Student: The target is a DUF309 domain-containing protein from Gammaproteobacteria.

Target sequence: MSNPPVDEIYKNVPGDGSPDWEHTFYGHLSEYGEWDIEKFWIFHKALIEVGMLVKEGTSVDRNLAYALLYIQHGVLVHISSHFNSRVSWKFESIDDEELRDYAERFQLAILGAISGDIVPESSFDLINPLIK

Starting binder: MRKAKSEEEFREYVAEKVLIETSYFSDIIDDDIKEELVEILLAKKPKTAREFLRDSREEVLKAARRELRKR

Structure prediction before any mutation:
Amino acid sequence: MSNPPVDEIYKNVPGDGSPDWEHTFYGHLSEYGEWDIEKFWIFHKALIEVGMLVKEGTSVDRNLAYALLYIQHGVLVHISSHFNSRVSWKFESIDDEELRDYAERFQLAILGAISGDIVPESSFDLINPLIK
Amino acid sequence: MRKAKSEEEFREYVAEKVLIETSYFSDIIDDDIKEELVEILLAKKPKTAREFLRDSREEVLKAARRELRKR
């Protein structure tokens, strides 16, 4: 059975040369080193919706958990690089304060996708415009 | 995987990914080791993003493990 938010998560895992991966948040980040805000919010919305599905159940699918960990590693290593003075690579189009806000949103949403514990949008200054 | 116009462009892409993938180990993986990782990854001639990310993550961990054993 198709599940659109779960499908969006899987699209962010690299495949065997599928062009769809490069148009996702993590695919674009991995290929071009850019934090694409529109793609981030699409991915973030998918994380929130997956978390709502997990909240209804008692377990997390192993393949989904692997995908989330795979993506989390890839995103966090870029964030780490940006703030690490020993690393010469940085994001060019996002400043430190913006990236800290997005990193908070990303990490809480990843955890919510596993735990079902979703922090309400009203708790943040930086709100996902795709969630109403 | 991003298409490069030249071997030099692809090397630059690989070098950038090595900088990023080694960030957690930046205190023990120096520039000489990063250059070695670039050469190793180029020699593998990855054809897909999946192959490249798998290879880069594996080689970074191998390099970090070697450096930690020296301590």
């Amino acid at each position: 059975m198709s599940n659109p938010p779960v499908d969006e998560i899987y699209k962010n895992v690299p495949g065997d040369g599928s062009p769809d991966w490069e148009h996702t948040f993590y695919g674009h980040l991995s290929e071009y080193g850019e934090w694409d805000i529109e793609k981030f919010w699409i991915f973030h919305k998918a994380l929130i919706e997956v978390g709502m599905l997990v909240k209804e159940g008692t377990s997390v699918d192993r393949n989904l958990a692997y995908a989330l960990l795979y993506i989390q590693h890839g995103v966090l290593v870029h964030i780490s690089s940006h703030f690490n003075s020993r690393v010469s690579w940085k994001f060019e189009s996002i400043d430190d304060e913006e990236l800290r806000d997005y990193a908070e949103r990303f990490q809480l949403a990843i955890l919510g996708a596993i735990s079902g514990d979703i922090v309400p949008e009203s708790s943040f200054d930086l709100i996902n415009p795709l969630i109403k | 995987m991003r298409k490069a116009k030249s071997e030099e462009e692809f090397r630059e892409y690989v070098a950038e990914k090595v900088l990023i993938e080694t960030s957690y180990f930046s205190d023990i993986i120096d520039d000489d080791i990063k250059e070695e990782l670039v050469e190793i990854l180029l020699a593998k001639k990855p054809k897909t993003a999946r192959e490249f990310l798998r290879d880069s993550r594996e080689e970074v961990l191998k390099a970090a493990r070697r450096e930690l054993r020296k301590r």

Tutor: Every structure and binding outcome here comes from computation rather than measurement.

Student: With R50T, is binding to the target tightened or loosened?

Tutor: Loosened, by the prediction. R50, in the binder's third helix, rests against target P14 and forms a salt bridge with target D16. Threonine hydrogen-bonds to the target backbone at P14 and G15, which apparently cannot replace arginine's reach and charge.

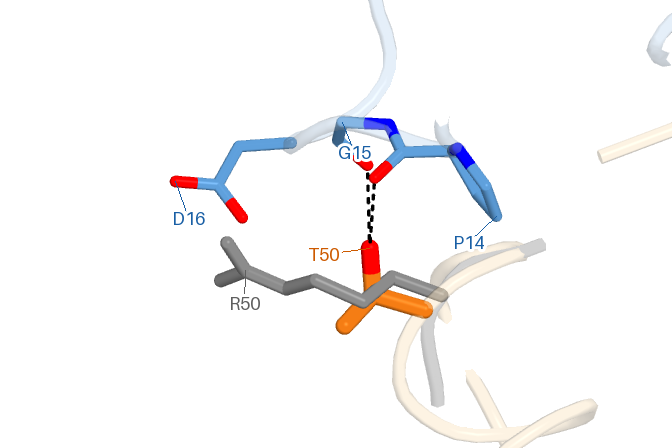
R50T beside target P14, G15 and D16, with the old side chain gray, the new one orange and target residues blue. These views use one predicted model apiece and draw its polar contacts as dashes; a bond that most other predictions lack is treated as absent in the text.

Student: Does R57Y retain, exceed or fall short of the parent's binding?

Tutor: It is predicted to fall short. Binder R57, also in the third helix, hydrogen-bonds to target Y26 and lies against target Y70 and H73. Tyrosine keeps only the H73 contact, perhaps because a rigid ring cannot follow arginine's path.

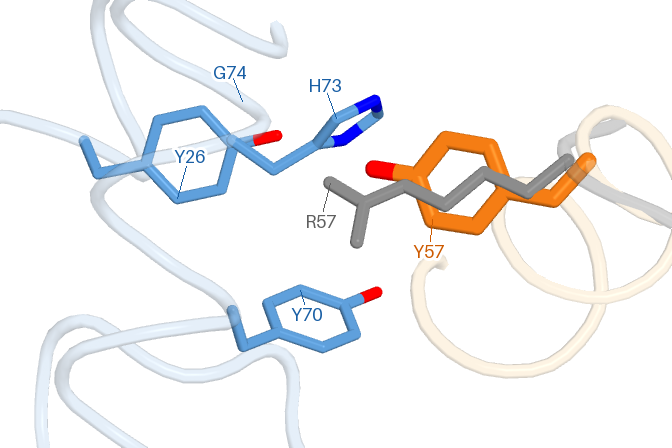
R57Y with target Y26, Y70, H73 and G74.

Student: True or false: relative to the parent, K17Y would favor binding.

Tutor: False; predicted binding is about the same. K17, in the binder's first helix, hydrogen-bonds to the target's H78 and S30 backbone. Tyrosine only grazes them, but new contacts elsewhere may compensate, including a bond from binder Y13 to that same backbone. The parent stays.

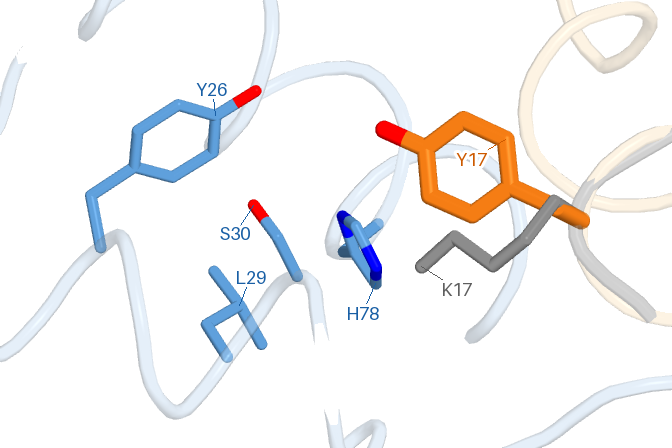
K17Y with target Y26, L29, S30 and H78.

Student: Does S23T tighten or loosen binding?

Tutor: It tightens predicted binding. In the binder's first helix, serine hydrogen-bonds to the target's S81 and V77 backbone. Threonine keeps the S81 bond, nestles against V77 instead of bonding to it, and adds a side-chain bond to target N84. Binder Y24 also gains a bond to target S80. The extra methyl probably improves the fit while preserving the hydroxyl. This candidate becomes the parent.

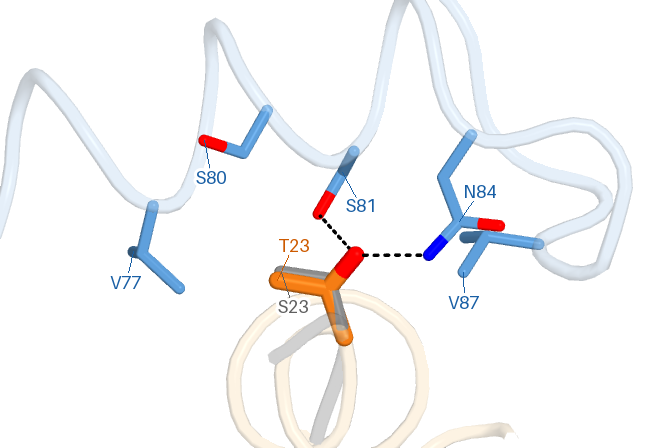
S23T with target V77, S80, S81 and N84.

Student: Does R57E match the new parent, exceed it or fall short?

Tutor: It falls short in the model. Glutamate loses arginine's contacts with target Y26 and H73 and only brushes target Y70. A shorter, negative side chain seems poorly suited to this aromatic patch.

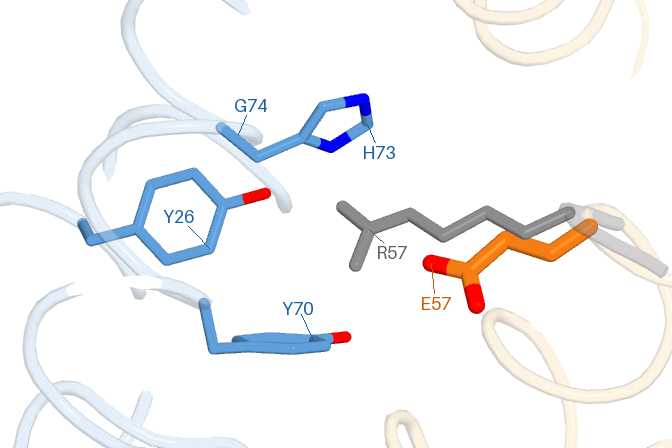
R57E with target Y26, Y70 and H73.

Student: True or false: R2L would favor binding.

Tutor: False; predicted binding is far weaker. R2, in the binder's opening loop, hydrogen-bonds with target E31 and leans on E31 and neighboring Y32. Leucine makes no lasting contact, and binder Y13 also lets go of E31. That acidic site probably prefers a long, positive partner.

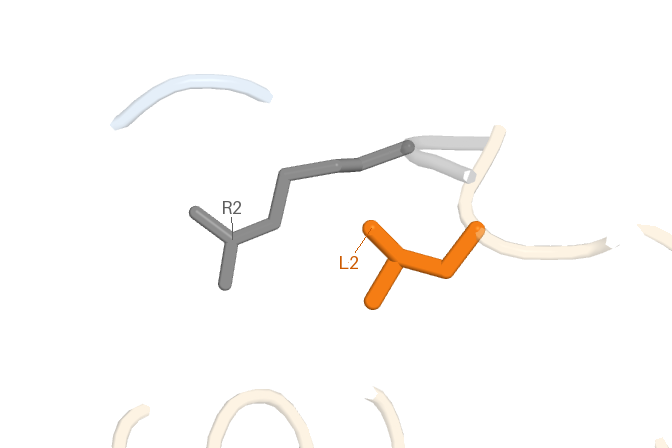
R2L, with the old binder laid onto the new pose.

Student: With R50V, is binding tightened or loosened?

Tutor: Greatly loosened, the model suggests. Valine gives up the salt bridge to target D16 and hardly reaches target P14 and G15. It also lacks threonine's hydroxyl for bonding to that loop, which may add to the cost.

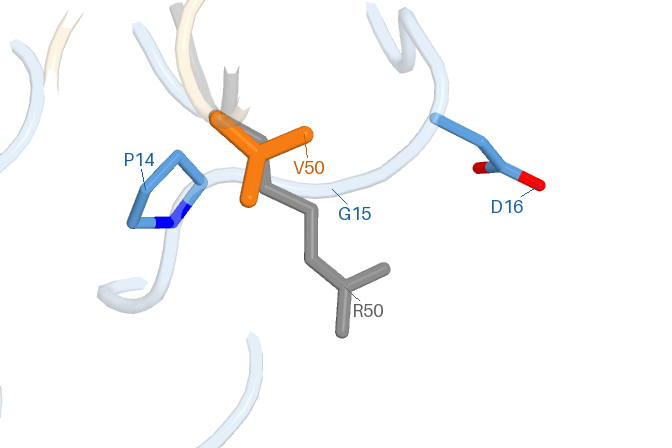
R50V with target P14, G15 and D16.

Student: Does E21S retain, exceed or fall short of the parent's binding?

Tutor: It is computed to fall far short. Binder E21, in the first helix, only skims target H73 and V77, and serine has no stable contact. Yet the pose shifts, and binder T23 and Y24 lose hydrogen bonds to target N84 and S80, respectively. Glutamate's own contacts don't explain so large an effect.

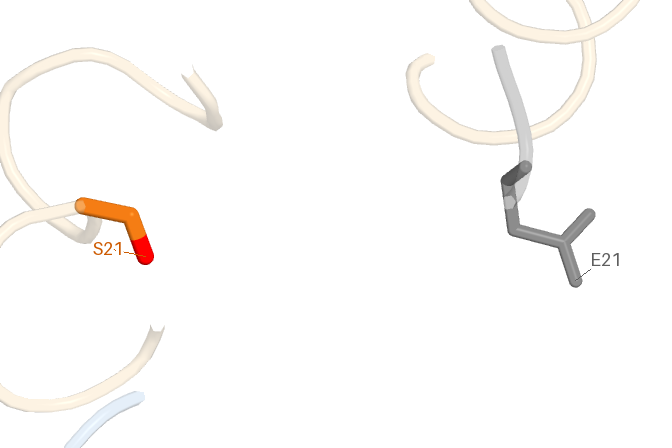
E21S, with the old binder laid onto the new pose.

Student: True or false: K17D would favor binding.

Tutor: False; it is predicted to disfavor binding strongly. No reliable pose emerges, so the new contacts are unknown. Short, negative aspartate presumably cannot reproduce lysine's bonds to target S30 and H78, and may be repelled by nearby target E31.

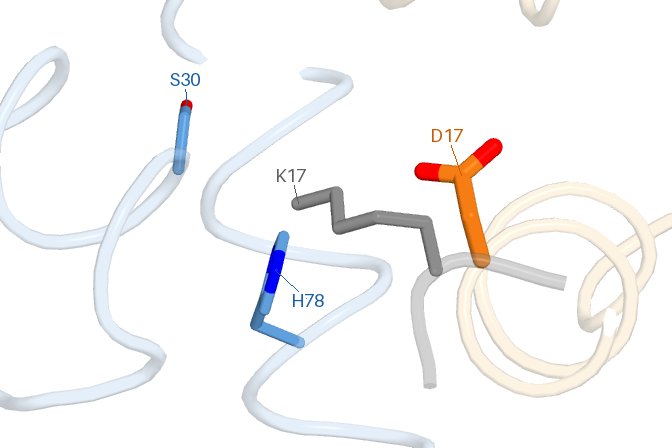
K17D with target S30 and H78.

Student: Is binding tighter or looser with T23V?

Tutor: Much looser in the prediction, with no trustworthy placement of the binder. Valine has nearly threonine's shape but no hydroxyl, which suggests that the side-chain bonds to target S81 and N84 matter.

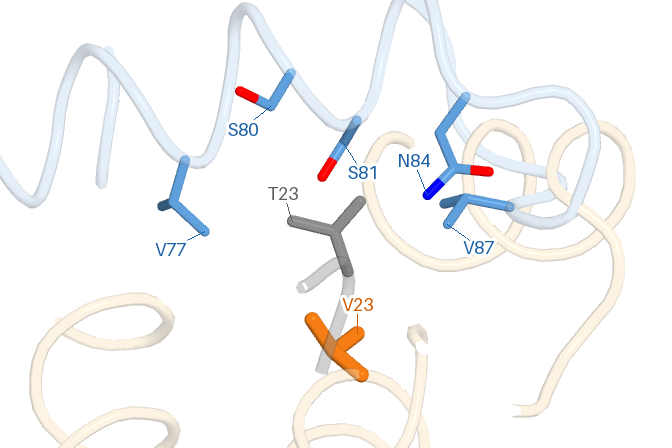
T23V laid onto the earlier design's pose, with target V77, S81 and N84.

Student: Does L19A keep, surpass or trail the parent's binding?

Tutor: It roughly keeps it, as modelled. L19, in the binder's first helix, lies against target W89, while alanine makes only glancing contacts nearby. Added packing by binder I20, L53 and R57 may offset the loss. The mutation is not carried forward.

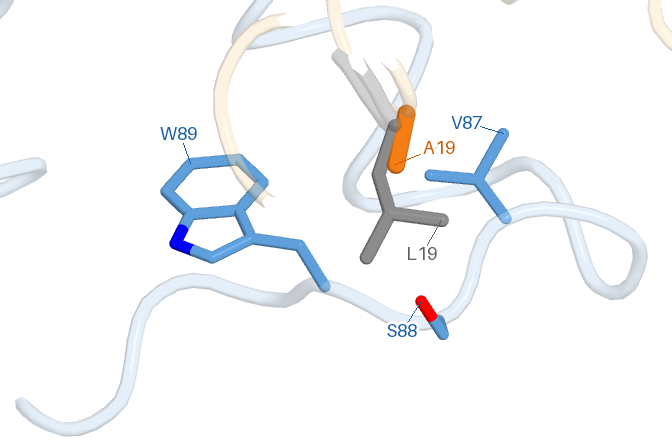
L19A with target V87, S88 and W89.

Student: True or false: T23M would favor binding.

Tutor: False; expected binding drops sharply, and the pose is uncertain. Methionine lacks the hydroxyl that bonds to target S81 and N84, and its length may crowd the site.

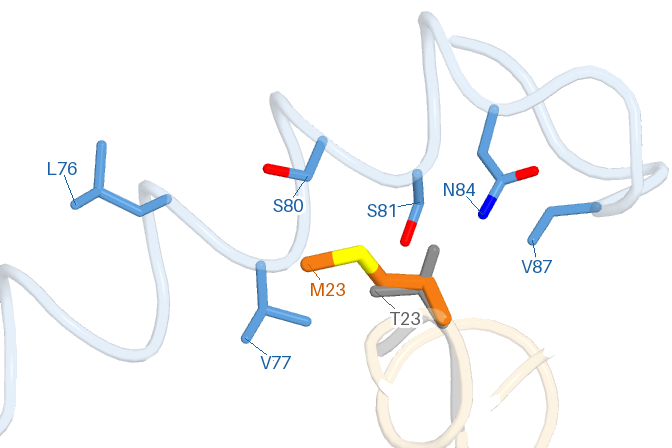
T23M with target V77, S80, S81 and N84.

Student: With A4F, is binding tightened or loosened?

Tutor: Tightened, according to the model. Neither residue at this position in the binder's opening loop touches the target consistently. Elsewhere, binder I20 gains packing against target S81, while binder Y13 loses its hydrogen bond to target E31. These contacts leave the improvement unexplained. The candidate, carrying S23T+A4F, becomes the parent.

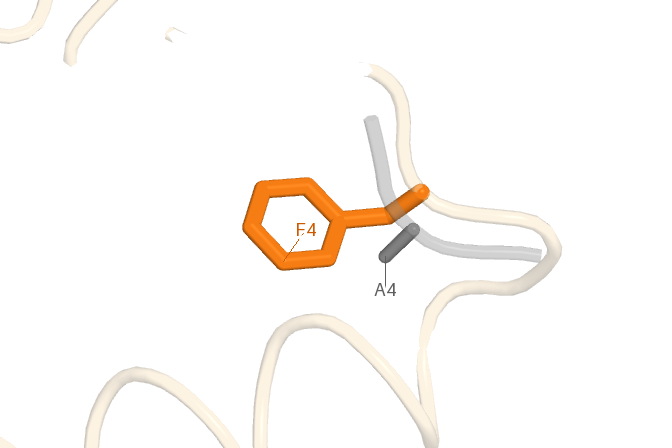
A4F in close-up, with no target residue near enough to draw.

Student: Does K17T retain, exceed or fall short of this parent's binding?

Tutor: It is predicted to fall short. Threonine loses lysine's bonds to target S30 and H78 and finds no steady partner. It is probably too short, and unlike with K17Y, binder Y13 does not take over the S30 bond.

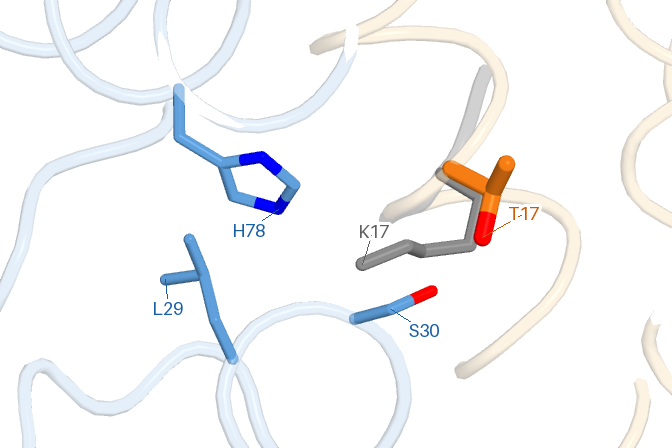
K17T with target L29, S30 and H78.

Student: True or false: R57V would favor binding.

Tutor: False; computed binding is much weaker, without a dependable pose. Valine cannot make arginine's hydrogen bond to target Y26 and probably lacks the reach to meet target H73.

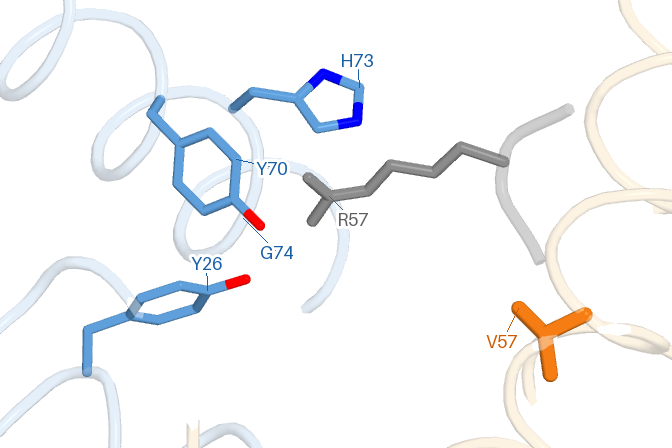
R57V laid onto the earlier design's pose, with target Y26, Y70 and H73.

Student: Does R2V tighten or loosen binding?

Tutor: It loosens predicted binding greatly, and no convincing complex emerges. As with leucine, a nonpolar side chain seems unable to replace arginine against target E31 and Y32.

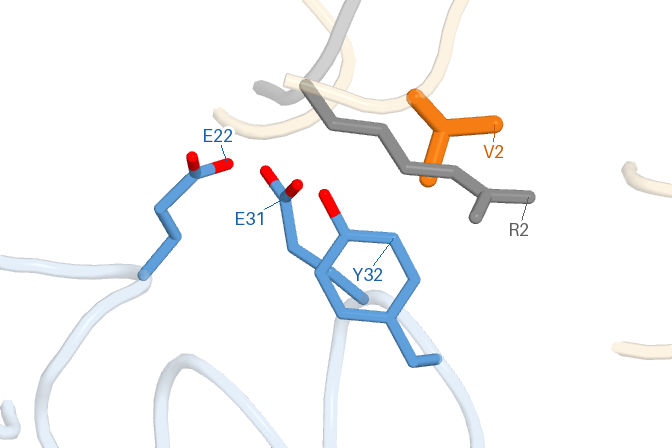
R2V with target E22, E31 and Y32.

Student: Which candidate ranks best overall?

Tutor: S23T+A4F, which has a confidently modelled interface and is predicted to bind far better than the start.

Its sequence: MRKFKSEEEFREYVAEKVLIETTYFSDIIDDDIKEELVEILLAKKPKTAREFLRDSREEVLKAARRELRKR

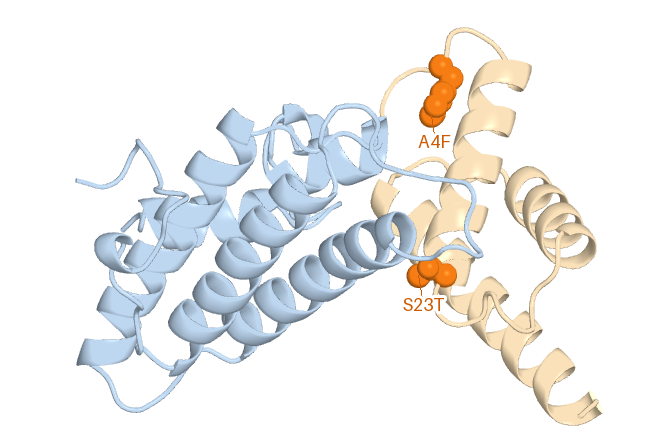
The whole S23T+A4F complex, with the target pale blue, the binder pale orange and the mutated side chains as orange spheres.

Student: What does this target want from a binder?

Tutor: The predictions favor a hydrophobic center bordered by polar contacts. Binder I20 sits against target V77, H78, S81 and W89, binder Y24 against target V77 and S80, and binder A49 and L53 against target W21, though no candidate varies these positions. Binder position 23 does best with a small side chain bearing a hydroxyl, threonine ahead of serine, facing target S81 and N84.

Around that center, the predictions favor long, positive side chains on the binder: R2 at target E31 and Y32, R50 at the target's P14 to D16 loop, and R57 at target Y26 and H73. Lysine suits binder position 17, with tyrosine tolerated, and position 19 accepts leucine or alanine. Binder F4 and E21 are favored despite little or no direct contact.

They argue against replacing those arginines, putting aspartate or threonine at 17, shortening E21 to serine, or giving up the hydroxyl at 23.